# Editing an antibody Fv against a DUF1491 family protein

The target, a DUF1491 family protein from Alphaproteobacteria: MNQIRSEFWVQALLRRAEVAGAMGGVVRKGDVDAGAVLVRVSRLDGTSNFYVPARDMDGHRIWIQPLGPEPVEDERLNTYCDRRLEDDPDIWVVEIEDRSGRHFLTEPVEA

The starting antibody Fv: VH: QVQLVQSGAEVKKPGASVKVSCKAFGYTFTSSAIHWVRQAPGQGLEWVGWISIRRGTTNYAQKFQGRVTMTRDTSISTAYMELSRLRSDDTAVYYCARSREFFPVPDIWGQGTMVTVSS VL: DIQMTQSPSSVSASVGDRVTIACRASESNTYSPNWYQQRPGKAPQLLIYAASTLYSGVPSRFSGSGSGTDFTLTINSLQPEDFATYYCQQEKRFVFTFGGGTKLEIK

The target site combines a hydrophobic patch (Ala36, Leu38, Val52, Pro53, Ile64, Pro66, Ile91), a helix bearing Arg76, Tyr80, Arg83 and Arg84, and an acidic loop containing Asp87 and Asp88. Binder residues are marked heavy or light and numbered sequentially along each chain.

All structures and binding outcomes here are computed, with nothing measured. Each variant is made from, and compared with, the best design so far, called the working design.

## The CDR loops and neighboring framework

Is the variant with heavy F103T and light F94Q a better binder than the starting design? No, it is predicted to be much poorer. Heavy Phe103 originally rests on target Ile64 and Pro66, and light Phe94 on target Asp87. The variant cannot be placed reliably, but replacing both rings with polar groups may cost useful packing.

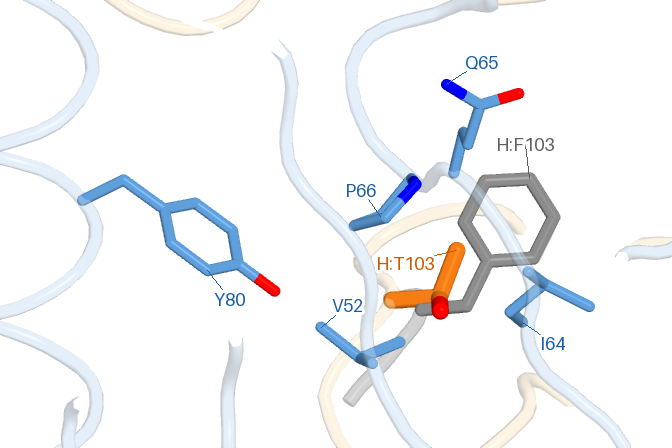
Heavy F103T near target Ile64 and Pro66, with the old side chain gray, the new one orange and target residues blue. Dashes in these pictures mark polar contacts in a single prediction; the text counts only contacts that most of the models share.

Is the heavy R100K, light Y31F variant a poorer binder? Yes, much poorer in the prediction, and its position is uncertain. Heavy Arg100 contacts target Ile64 and pairs with Glu110, while light Tyr31 hydrogen-bonds to the backbone of target Tyr80. Lysine keeps the charge but changes shape, and phenylalanine lacks the hydroxyl; either could matter.

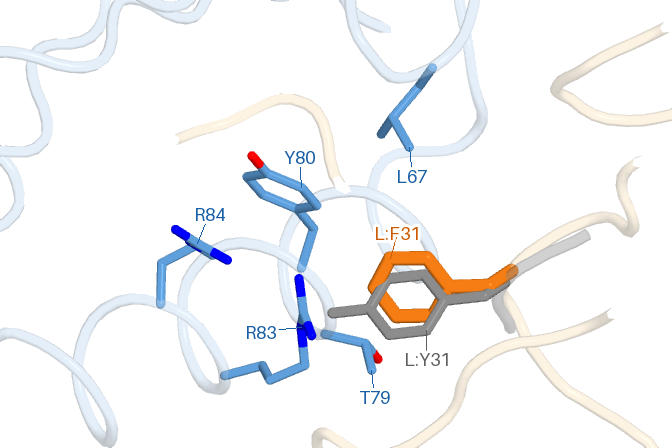
Light Y31F beside target Leu67, Tyr80 and Arg83.

How do heavy R54K, heavy F103L and light S32N affect binding? The variant is predicted to roughly match the working design, which stays unchanged. Heavy Lys54 keeps the salt bridge to target Asp88, and heavy Leu103 still covers target Ile64 and Pro66, suggesting that a ring is unnecessary there. Light Asn32 loses serine's hydrogen bond to target Arg76.

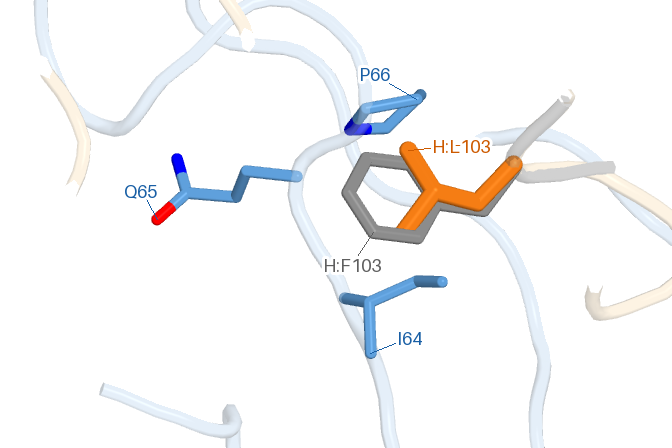
Heavy F103L with target Ile64, Gln65 and Pro66.

Do heavy F102V and light Y49R strengthen binding? No, predicted binding gets much weaker, with no dependable pose. Heavy Phe102 nestles among target Ala36, Leu38, Val52, Pro53 and Ile91, a space valine is probably too small to fill. The framework edit also adds charge where light Tyr49 skims target Gln65, Pro66 and Gly68.

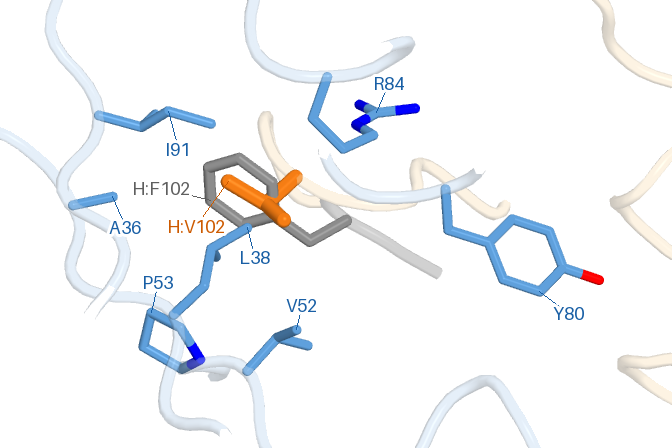
Heavy F102V among target Ala36, Leu38, Val52, Pro53 and Ile91.

Do heavy R55N, heavy F103Y and light A50M make a better binder? No, a far poorer one is predicted. The edits remove the charge pairing heavy Arg55 with target Asp88, add a hydroxyl near target Ile64 and Pro66, and enlarge light Ala50 against target Leu67. Without a trustworthy structure, the cause remains open.

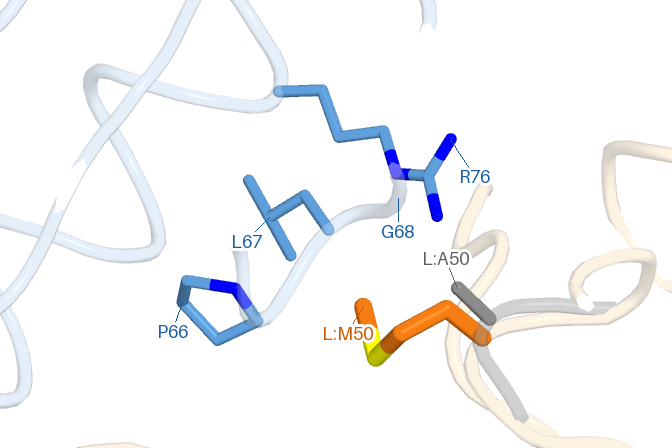
Light A50M, overlaid on the earlier design's pose, near target Pro66, Leu67 and Gly68.

Is the heavy T57R, light Y49D variant a poorer binder? Yes, by a wide computed margin. Heavy Thr57 only brushes target Asp87, and light Tyr49 is similarly peripheral. Arginine might seem suited to the acidic loop, but no clear pose emerges, and the faint original contacts do not explain the loss.

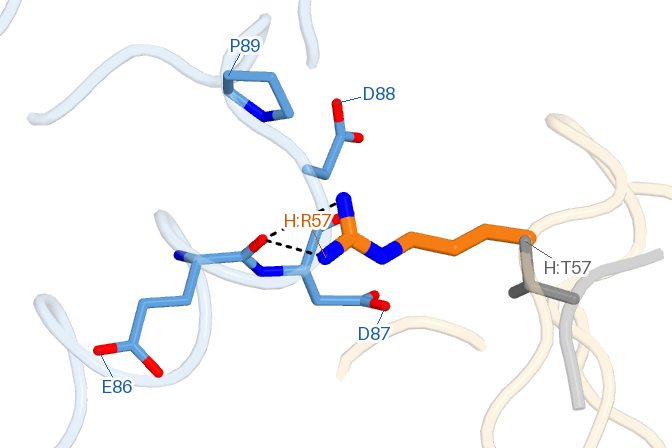
Heavy T57R beside target Glu86, Asp87 and Asp88.

## The target helix and hydrophobic patch

How do light T30E, S32N and K92Y affect binding? The variant is expected to outperform the working design and takes its place. In CDR-L1, light Glu30 keeps the backbone hydrogen bond to target Arg76, loses threonine's bond to Thr79, and lies against Thr79 and Tyr80. Light Asn32 gives up the hydrogen bond to target Arg76, and light Tyr92 has no lasting contact where lysine grazed target Arg83. Adding an acid and removing a lysine plausibly suits this arginine-rich helix, though no edit can be credited alone.

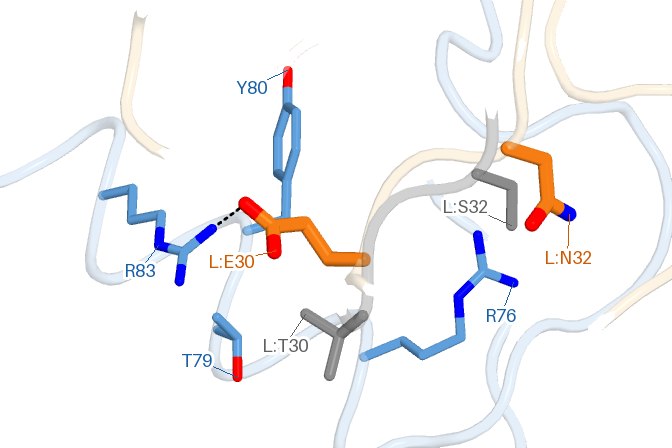
Light T30E and S32N with target Arg76, Thr79, Tyr80 and Arg83.

Do heavy F103I and light Y31N strengthen binding? No, modelled binding weakens sharply, and the new contacts are unresolved. Isoleucine branches close to the backbone and may fit target Ile64 and Pro66 poorly. Asparagine, meanwhile, lacks the ring that light Tyr31 lays against target Leu67 and Tyr80.

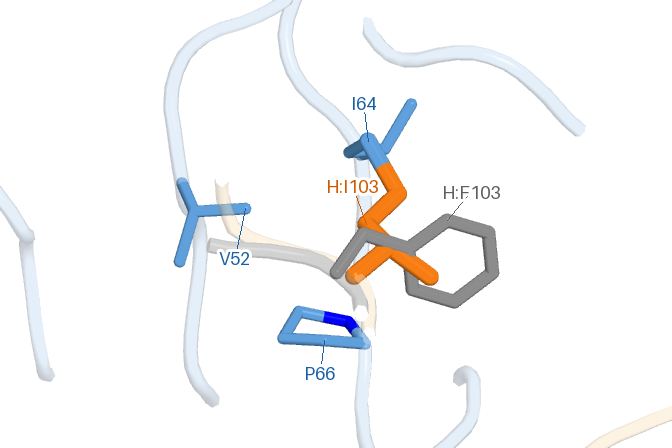
Heavy F103I near target Val52, Ile64 and Pro66.

Is the heavy F103Y, light E30S variant a better binder? No, it is predicted to be much poorer and has no convincing placement. Tyrosine brings a polar tip to the contact with target Ile64 and Pro66, while serine removes negative charge beside target Thr79 and Tyr80 on the basic helix. Both could contribute.

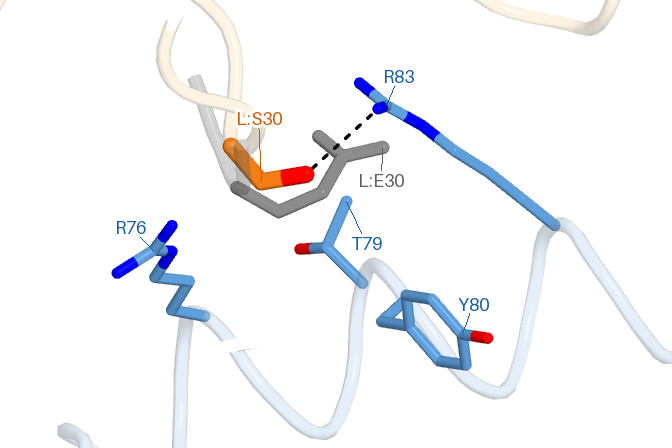
Light E30S beside target Arg76, Thr79, Tyr80 and Arg83.

Do heavy P104N, light Y31R and light N32L make a poorer binder? Yes, predicted binding falls steeply. Heavy Pro104 and light Asn32 touch the target helix only lightly, whereas light Tyr31 sits against target Leu67 and Tyr80. The pose is uncertain, but losing proline may loosen CDR-H3, and the helix may repel another arginine.

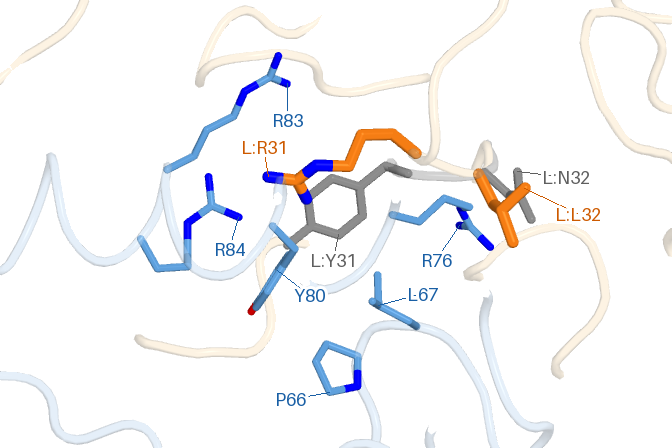
Light Y31R and N32L, overlaid on the earlier design's pose, near target Leu67, Arg76 and Tyr80.

## The acidic loop, strands and interface rim

How do heavy R55Y, T57N and F103S affect binding? The variant is expected to fall far short of the working design. In CDR-H2, heavy Arg55 hydrogen-bonds to the backbone of target Asp87, which heavy Thr57 just reaches. The new arrangement is unclear, but less positive charge here and less hydrophobic surface against target Ile64 and Pro66 are plausible costs.

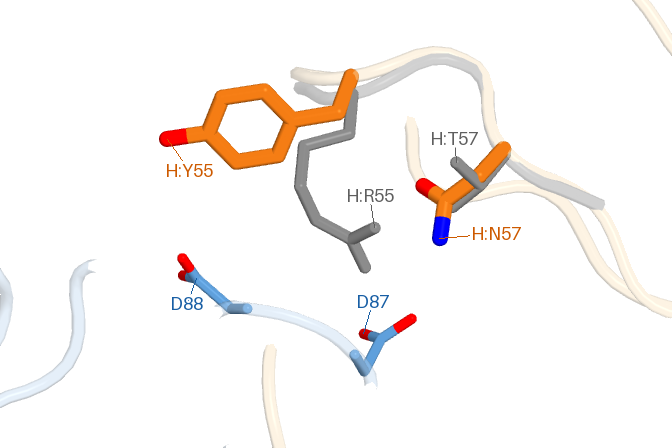
Heavy R55Y and T57N, overlaid on the earlier design's pose, by target Asp87 and Asp88.

Do light Y49M and R93Y strengthen binding? No, predicted binding gets weaker. Light Tyr93 keeps the contact with target Arg83 while removing a close pairing of like charges. However, light Met49 loses tyrosine's glancing contacts with target Gln65 and Pro66, and light Ala50 leaves target Leu67. Those losses may outweigh any relief from repulsion.

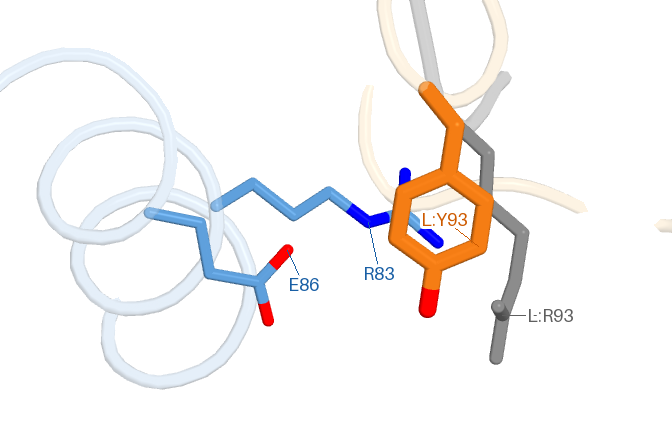
Light R93Y with target Arg83 and Glu86.

Is the heavy R100Q, F103L variant a better binder? Yes, it is predicted to be better, and both edits carry forward. Heavy Gln100 trades arginine's contacts with target Ile64 and Glu110 for packing against target Ala54 and a hydrogen bond to the backbone of target Arg55. Heavy Leu103 preserves contact with target Ile64 and Pro66. Since F103L appeared earlier in a neutral variant, glutamine may be the larger contributor, but it is never tested alone.

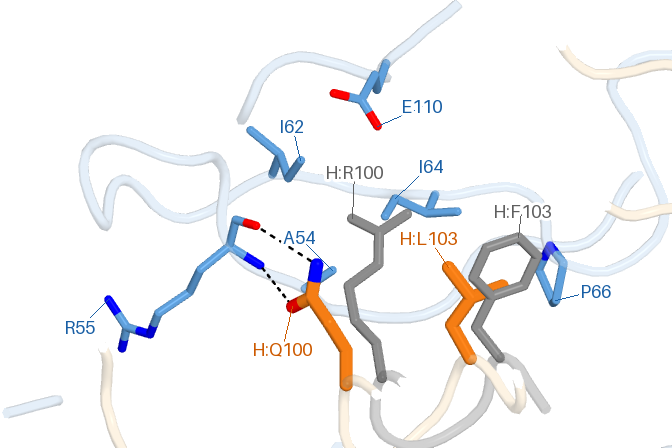
Heavy R100Q and F103L among target Ala54, Arg55, Ile64, Pro66 and Glu110.

Is the light N32K, Y92E variant a poorer binder? Yes, far poorer as modelled. Light Lys32 loses asparagine's slight contact with target Arg76, possibly through charge repulsion, while light Glu92 merely grazes target Arg83, as tyrosine does. Neighboring light Glu91 also loses its salt bridge to target Arg84, which may add to the cost.

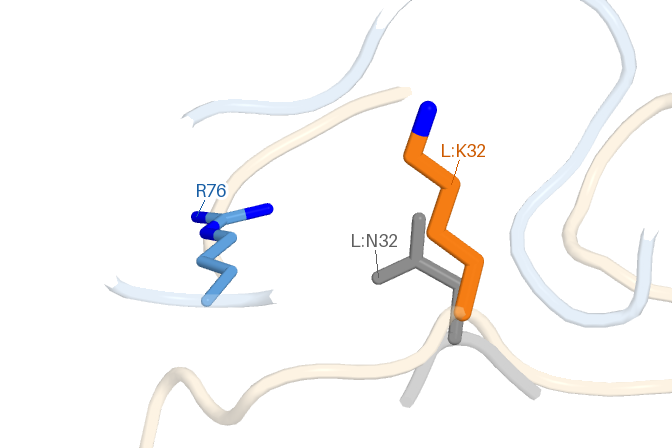
Light N32K beside target Arg76.

How do heavy V105F and light F94K affect binding? The variant is predicted to outperform the working design and replaces it. Heavy position 105 makes no stable target contact before or after, and light Lys94 only skims target Arg83 and Arg84, where phenylalanine pressed against both and Asp87. These direct contacts do not explain the gain. Rearrangement might: heavy Pro104 now meets target Pro66, and light Tyr31 regains target Leu67 and Tyr80. In exchange, heavy Leu103 leaves target Pro66, and heavy Arg55 loses its salt bridge to target Asp88.

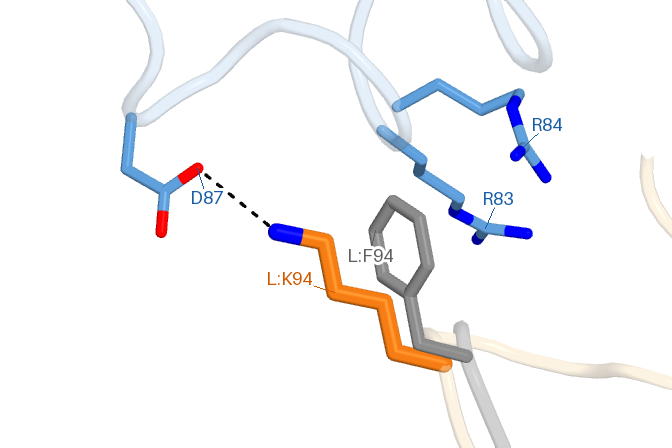
Light F94K near target Arg83, Arg84 and Asp87.

Do heavy R55G, light Y31F and light Y49W strengthen binding? No, computed binding is much weaker. Light Phe31 retains target Leu67 and Tyr80, and light Trp49 extends the contact with target Ile64 to Pro66 and Ala111. But heavy Gly55 loses arginine's hold on target Asp87 and Asp88, and heavy Arg54 no longer pairs with target Asp90. Releasing the acidic loop is a likely contributor.

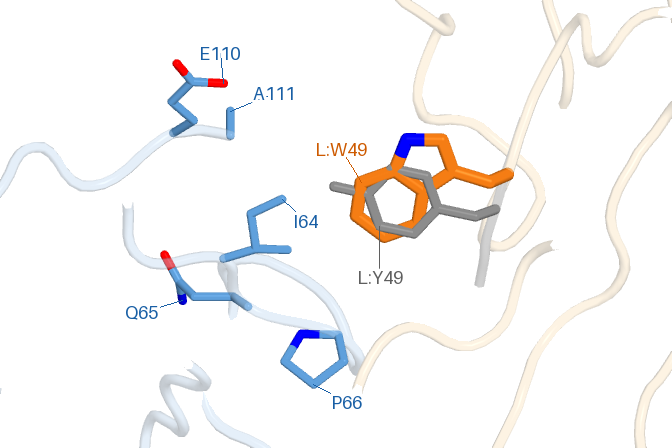
Light Y49W with target Ile64, Pro66 and Ala111.

## The whole interface

The best design carries heavy R100Q, F103L and V105F with light T30E, S32N, K92Y and F94K. It is predicted to bind far better than the start, with a confidently modelled interface.

Its sequence: VH: QVQLVQSGAEVKKPGASVKVSCKAFGYTFTSSAIHWVRQAPGQGLEWVGWISIRRGTTNYAQKFQGRVTMTRDTSISTAYMELSRLRSDDTAVYYCARSQEFLPFPDIWGQGTMVTVSS VL: DIQMTQSPSSVSASVGDRVTIACRASESNEYNPNWYQQRPGKAPQLLIYAASTLYSGVPSRFSGSGSGTDFTLTINSLQPEDFATYYCQQEYRKVFTFGGGTKLEIK

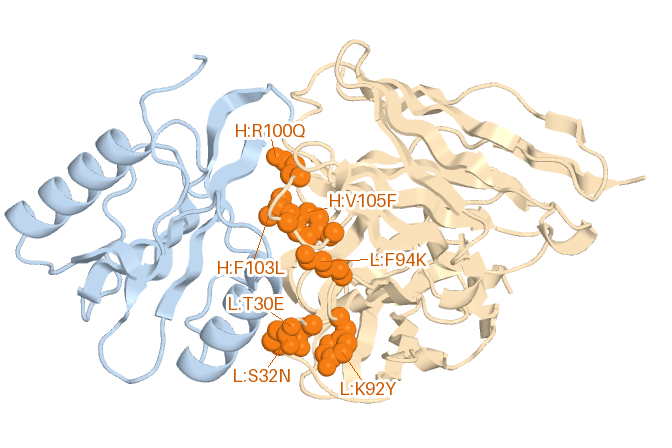
The final complex, with the target pale blue, the binder pale orange and side chains that differ from the start as orange spheres.

At the hydrophobic patch, the predictions favor a large nonpolar residue, heavy Phe102, supported by leucine or phenylalanine at heavy 103. Nearby, heavy Gln100 offers a neutral hydrogen-bond partner to the target backbone.

Along the basic helix, they favor acids: light Glu30 and Glu91 pair with target Arg83 and Arg84, respectively, in the final design, while light Tyr31 lays its ring against target Leu67 and Tyr80. At the acidic loop they favor positive charge, supplied by heavy Arg54 and Arg55, with lysine apparently tolerated at heavy 54.

Because every variant combines edits, the cautions are inferences. The predictions argue against shrinking heavy Phe102, putting a hydroxyl-bearing residue or isoleucine at heavy 103, placing lysine at light 32, or replacing heavy Arg55, light Tyr31 or light Tyr49.